Single substitutions in a nanobody directed at ribosomal protein eL22

Target, large ribosomal subunit protein eL22 from Malvoideae: MSRGSMAGSKGKKKGVTFTIDCWKPVEDKIMDISSLEKFLQERIKVGGKAGALGETVMITREKSKFTVTSDGEFSKRYLKCLTKKYLKKHNVRDWLRVIASDKDRTVYELRYFNIAENEGEEED

Starting binder, a nanobody (VHH): QVQLQESGGGLVQPGGSLRLSCAASGSDVSRSISGWYRQPPGKQREWVATIITPENINYADSVKGRFAISRDNAKNTVYLQMNDLKPEDTAVYYCNALLYGVHSWGQGTQVTVSS

The site comprises the target's helical Asp28 and His90, its strand residue Tyr112, and the loop residues Lys29 to Asp32, Asn91, Val92, Asp94, Trp95, Phe113 and Ile115. Numbering is sequential along each chain and follows no antibody scheme. All structures and binding outcomes here are computed, not measured.

In the starting nanobody, Ile33 of CDR1 and Ile52 and Thr53 of CDR2 lie against the target's Trp95, with the isoleucines also reaching Ile30. The binder's Asn56 hydrogen-bonds to the target's His90 backbone, and framework Trp47 rests on the target's Lys29. From CDR3, Leu98, Tyr100 and His103 meet the target around Asp28, Tyr112 and Ile115. Every substitution is made in the binder, on the running best, which is initially the starting design.

(1) With T53D, predicted binding worsens. Thr53 in CDR2 lies against the target's Trp95, whereas the aspartate only grazes the target's Asn91. A carboxylate is costly to strip of water, and it probably finds no partner here to repay that cost. Threonine stays.

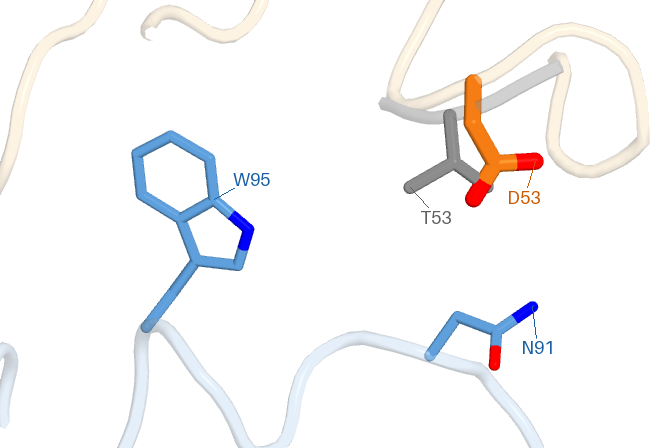
T53D beside the target's Asn91 and Trp95, with the old side chain in gray, the new one in orange and target residues in blue. Dashes in these pictures mark polar contacts in a single prediction; the text counts only contacts that most of the models share.

(2) The N56D variant is expected to lose affinity for the target. Asn56 in CDR2 hydrogen-bonds to the backbone of the target's His90. Aspartate bonds to the target's Asn91 instead, and the binder's Thr53 loses contact with Trp95. Asparagine can donate a hydrogen bond and charged aspartate can only accept, which may explain the change of partner. Asn56 is retained.

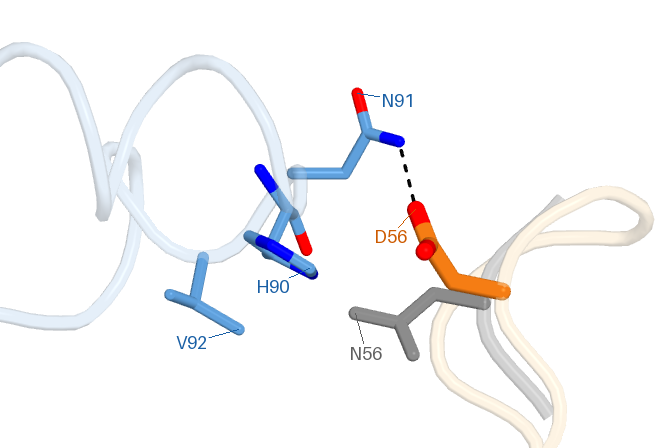
N56D with the target's His90, Asn91 and Val92.

(3) The S32Y variant is predicted to bind more strongly than the running best, and it is carried forward. Serine and tyrosine alike only brush the target's Trp95 from this CDR1 position. The changes lie elsewhere: the binder's Tyr100 gains contact with Trp95, Thr53 moves from Trp95 to Asn91, and Leu98 leaves Tyr112. The benefit therefore seems indirect, perhaps arising from how the loops settle on the target.

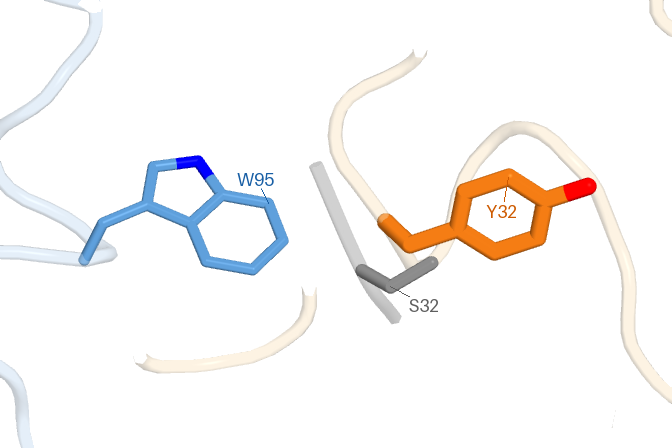
S32Y and the target's Trp95.

(4) Modelled binding under I33M is impaired. Methionine meets the same target residues, Ile30 and Trp95, as the isoleucine it replaces in CDR1, so the contacts do not explain the loss. One possibility is that this nonpolar patch suits a compact, branched side chain better than a long, flexible one. Ile33 remains.

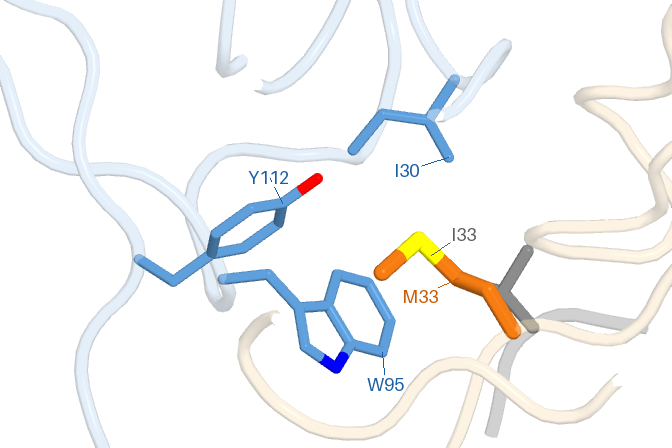
I33M with the target's Ile30, Trp95 and Tyr112.

(5) G101M is a large predicted loss for binding. Gly101 in CDR3 makes only glancing contact with the target's Asp28 and Tyr112, and the methionine variant cannot be placed on the target with confidence. Glycine takes little room and allows backbone angles that other residues resist, and the loop may depend on either property. The substitution is discarded.

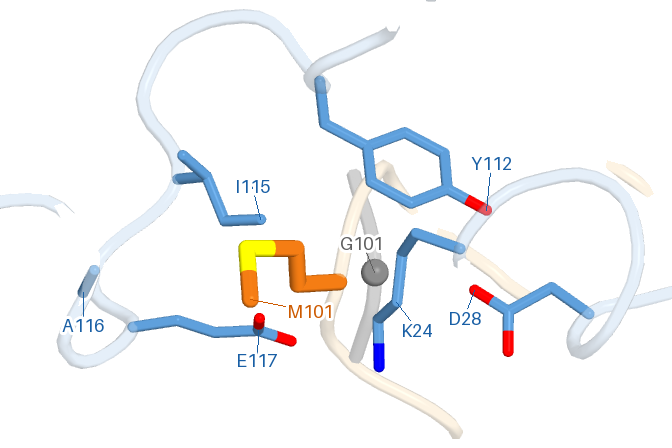
G101M laid onto the earlier design's pose, with target residues including Lys24, Asp28, Tyr112 and Ile115.

(6) For E55Y, the computed result is weaker binding. Glutamate and tyrosine at this CDR2 position both make only marginal contact with the target's Asn91. The aromatic ring gains no real packing partner, but the contacts give no clear reason for the decline. Glu55 is kept.

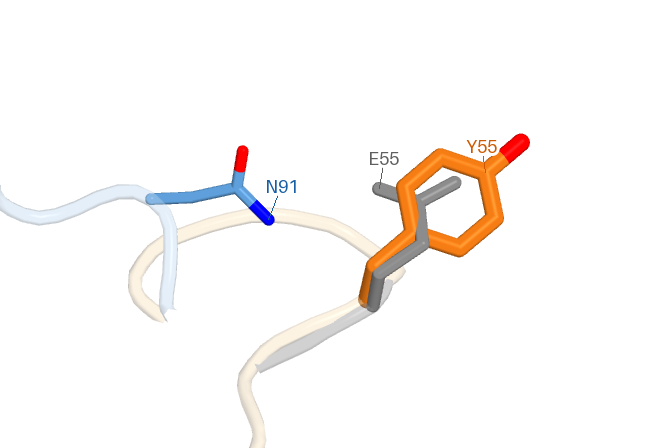
E55Y near the target's Asn91, with the old binder laid onto the new pose.

(7) The I52L variant is predicted to lose affinity. Ile52 in CDR2 spans the target's Ile30 and Val92, while leucine keeps only Ile30. In CDR3, Leu98 regains the target's Tyr112, but Tyr100 loses Trp95. Since the two side chains are isomers, the difference probably lies in shape, with branching near the backbone better suited to reaching Val92. Isoleucine stays.

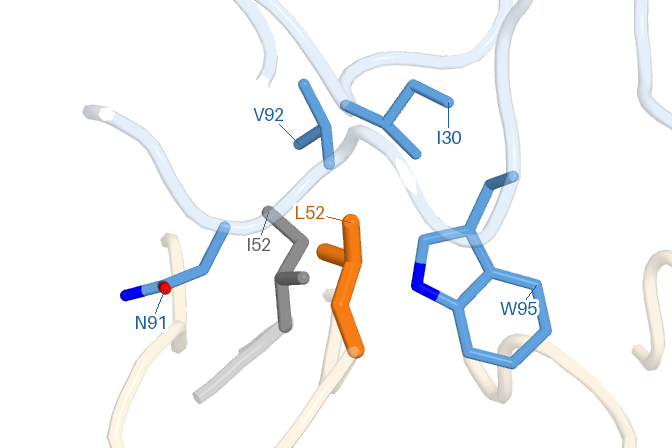
I52L among the target's Ile30, Asn91, Val92 and Trp95.

(8) In the model, the L98F variant binds far less strongly than the running best. Leu98 in CDR3 sits against the target's Asp28, and with phenylalanine no reliable binding arrangement emerges. There are thus no new contacts to interpret, although a rigid ring may simply be too large for this position. It is not adopted.

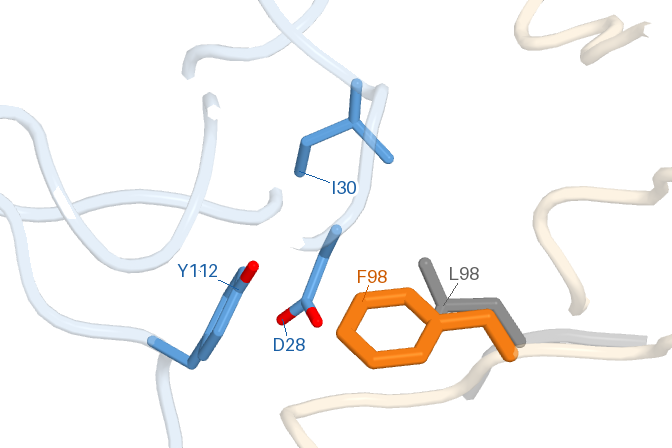
L98F with the target's Asp28, Ile30 and Tyr112.

(9) Predicted binding under L98Y is severely impaired. Tyrosine offers a hydroxyl that could in principle bond to the target's Asp28, the residue against which Leu98 rests, yet the placement of the binder is again uncertain. The similar results for both aromatic residues suggest a problem of bulk that a polar tip cannot relieve. The running best is unchanged.

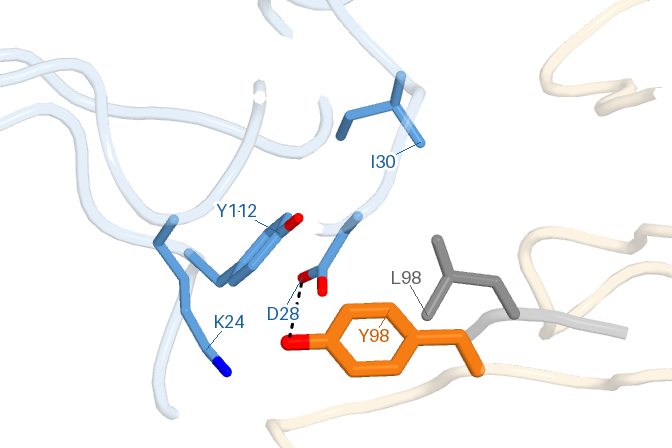
L98Y with the target's Lys24, Asp28, Ile30 and Tyr112.

(10) I33R is a computed loss for binding. Like Ile33, arginine contacts the target's Ile30 and Trp95. It also hydrogen-bonds to the target's Asn91 backbone, and the binder's Leu98 gains contact with Trp95. These additions apparently fail to offset the cost of a charged, flexible chain on a nonpolar patch. As with methionine, keeping the same partners is not enough, and Ile33 is retained.

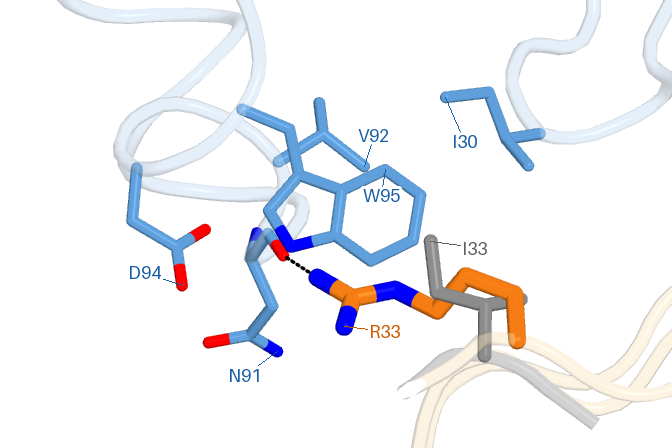
I33R with the target's Ile30, Asn91, Val92, Asp94 and Trp95.

(11) With L98N, predicted binding improves. Where leucine only rests against the target's Asp28, asparagine hydrogen-bonds to both Asp28 and Tyr112, and the binder's Tyr100 also comes to lie against Tyr112. A compact amide plausibly satisfies these polar groups without the crowding inferred for the aromatic residues. The running best now carries S32Y+L98N.

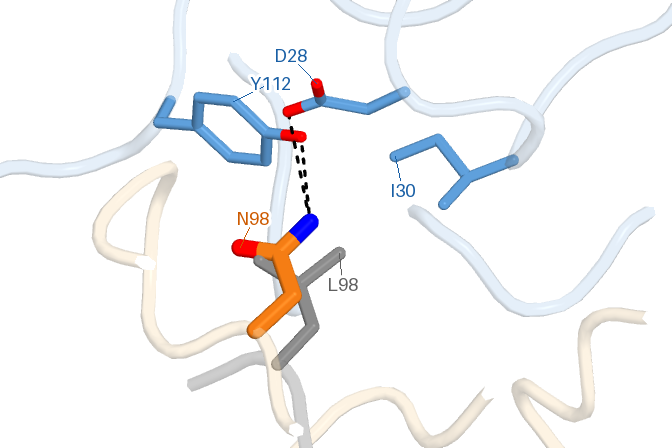
L98N with the target's Asp28, Ile30 and Tyr112.

(12) The L99R variant is expected to keep roughly the affinity of the running best. Leu99 in CDR3 has no persistent contact with the target. Arginine forms a salt bridge with the target's Glu119, and the binder's Tyr100 gains contact with Asn118. Glu119 belongs to the acidic end of the chain, which may be too mobile and exposed to water for an ion pair to contribute much. Leu99 stays.

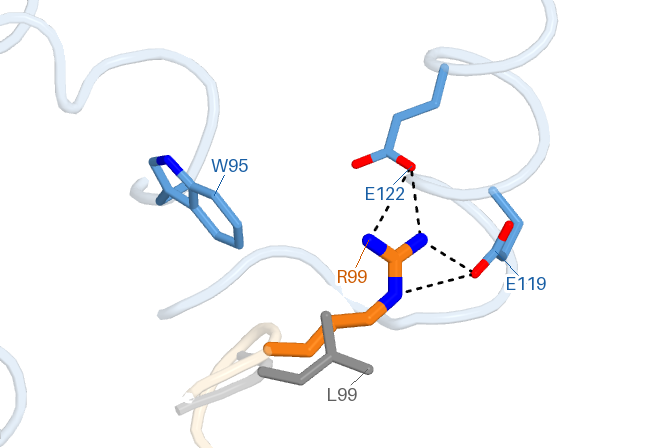
L99R with the target's Trp95, Glu119 and Glu122.

(13) The Y32V variant appears, by prediction, to bind about as strongly as the running best. Neither residue holds a lasting contact with the target in this background, and the binder's Tyr100 loses the target's Tyr112 at no evident cost. The aromatic ring at position 32 thus seems dispensable, consistent with an indirect role. With no gain from valine, tyrosine is kept.

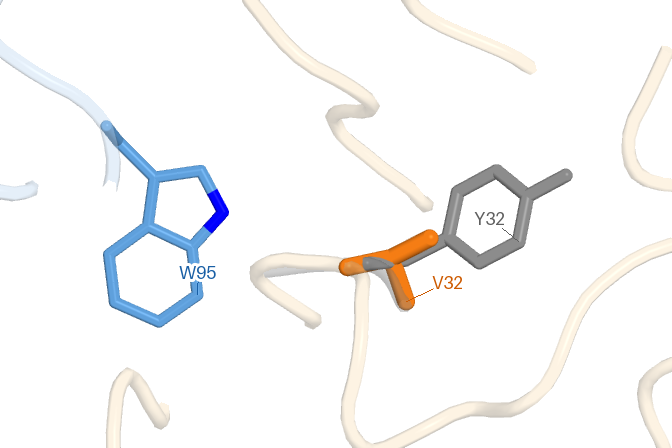
Y32V and the target's Trp95.

(14) Computed binding under I33S is impaired. Serine still touches the target's Trp95 but gives up Ile30. Elsewhere, the binder's Asn58 loses its hydrogen bond to the target's Lys29 backbone, and Tyr100 loses Phe113. Serine is probably too small and polar to cover the patch. Together with methionine and arginine, it points to a need for both nonpolar surface and a particular shape, and Ile33 remains.

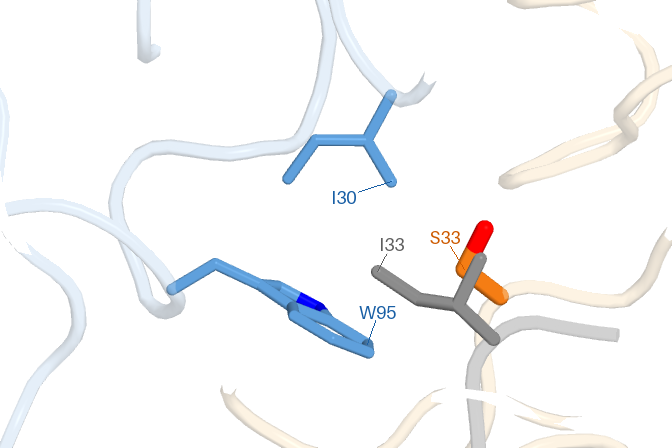
I33S with the target's Ile30 and Trp95.

(15) Y100W is a predicted loss for binding. Tyr100 in CDR3 lies against the target's Trp95, Tyr112 and Phe113. Tryptophan keeps these partners and adds Asn114, so the contacts alone do not account for the result. The larger ring system may fit this aromatic cluster less comfortably despite touching more of the target. Tyrosine is retained.

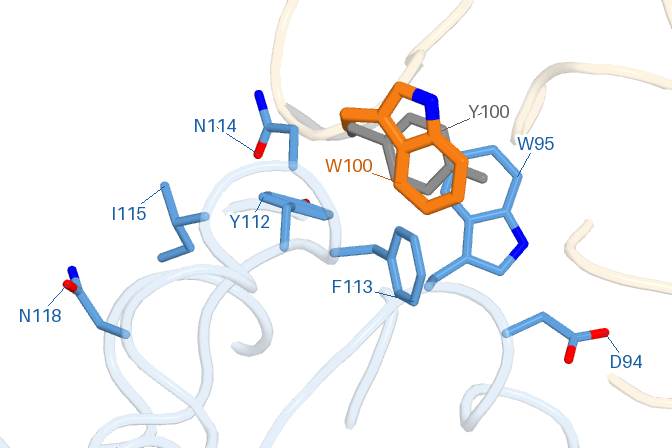
Y100W with target residues including Trp95, Tyr112, Phe113 and Asn114.

(16) For G101H, modelled binding worsens sharply. Whereas glycine merely skims the target's Asp28 and Tyr112, histidine presses against both, reaches Lys24 and hydrogen-bonds to Asp28. At the same time, the binder's Asn98 loses its hydrogen bond to Tyr112. With two chemically different replacements faring so poorly, the likely requirement is the small size or backbone freedom of glycine, which stays.

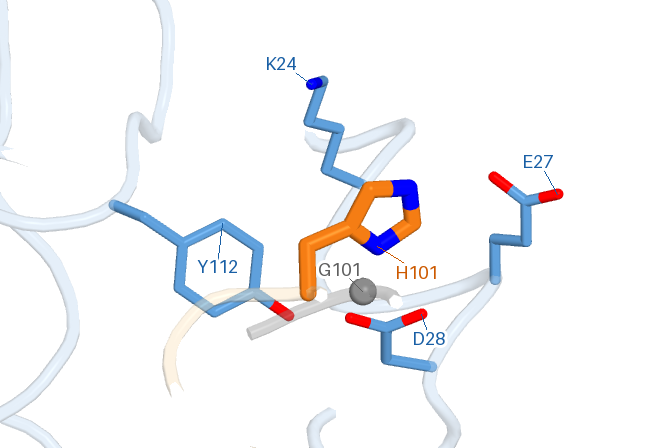
G101H with the target's Lys24, Glu27, Asp28 and Tyr112.

(17) The T50D variant is predicted to lose affinity. Thr50 in CDR2 rests on the target's Lys29 and hydrogen-bonds to its backbone. Aspartate makes only faint contact with Lys29 and Ile30, and the binder's Asn58 also loses its bond to that backbone. No salt bridge forms with the lysine, and the loss of threonine's hydroxyl and close fit probably explains the decline. Thr50 is kept.

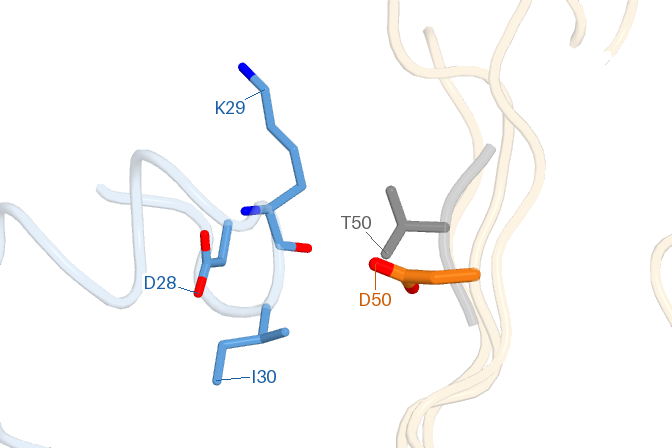
T50D with the target's Asp28, Lys29 and Ile30.

(18) According to the prediction, the N58L variant binds more strongly than the running best. Asn58 in CDR2 hydrogen-bonds to the target's Lys29 backbone, and leucine exchanges that bond for packing against Ile30 and Met31. Burying these nonpolar side chains is probably worth more than the lost bond, particularly as the binder's Thr50 still bonds to the Lys29 backbone. Leu58 joins Tyr32 and Asn98 in the running best.

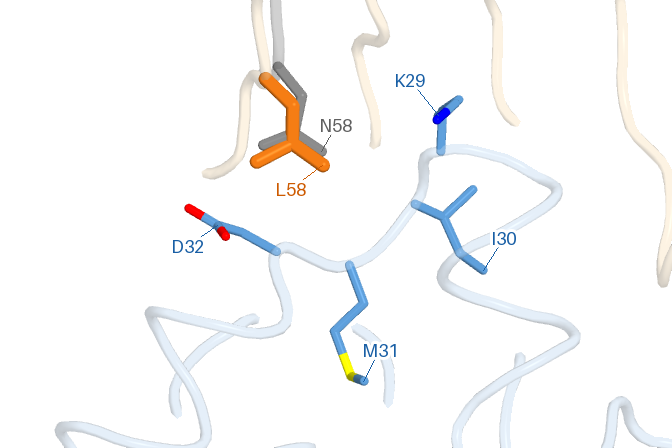
N58L with the target's Lys29, Ile30, Met31 and Asp32.

(19) Predicted binding under D28I is essentially preserved. This is the binder's own Asp28, in CDR1, and neither it nor isoleucine makes sustained contact with the target. Distance from the interface probably explains why replacing a charge with a nonpolar group matters so little. The substitution is not carried forward.

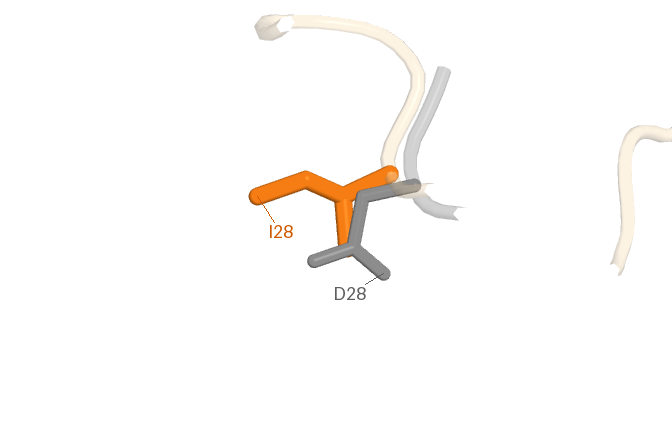
D28I in the binder, with no target residue close enough to be drawn.

The best design overall is S32Y+N58L+L98N. It is predicted to bind far better than the starting nanobody, although its modelled interface is only moderately confident. In that model, the binder's Asn98 keeps its hydrogen bond to the target's Tyr112, while the bond to Asp28 is no longer evident.

Final binder: QVQLQESGGGLVQPGGSLRLSCAASGSDVSRYISGWYRQPPGKQREWVATIITPENILYADSVKGRFAISRDNAKNTVYLQMNDLKPEDTAVYYCNANLYGVHSWGQGTQVTVSS

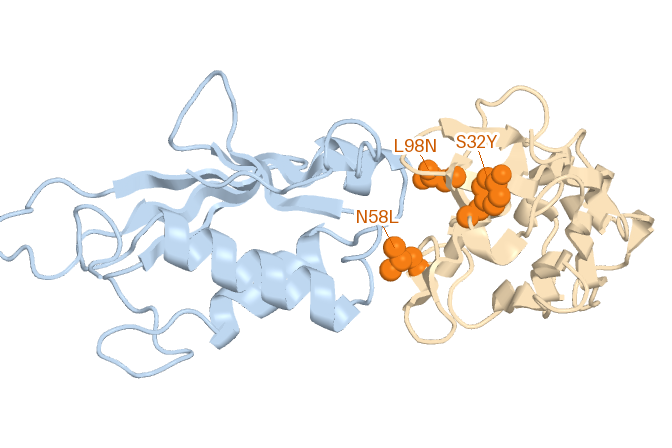
The whole final complex, with the target in pale blue, the binder in pale orange and the side chains that differ from the start as orange spheres.

The predictions favor a binder that covers the target's nonpolar Ile30, Met31, Val92 and Trp95 with branched aliphatic side chains: isoleucine at binder positions 33 and 52, and leucine at 58. Around this patch they favor neutral polar residues, with Thr50 and Asn56 bonding to the target's backbone at Lys29 and His90, and Thr53 lying against Asn91. In CDR3 they favor a compact amide at 98 facing the target's Asp28 and Tyr112, tyrosine at 100 against Trp95, Tyr112, Phe113 and Ile115, and glycine at 101. Tyrosine or valine serves at binder position 32, apparently indirectly. The binder's Trp47 on Lys29 and His103 on Asp28 persist from start to finish, but neither is varied.

The predictions most strongly disfavor aromatic rings at binder position 98 and added bulk at 101. They also disfavor aspartate at 50, 53 or 56, tyrosine at 55, tryptophan at 100, and even conservative replacements for the isoleucines at 33 and 52. A salt bridge to the target's acidic tail brings no clear predicted benefit, and additional contacts appear to help only when the side chain suits the space and chemistry of the site.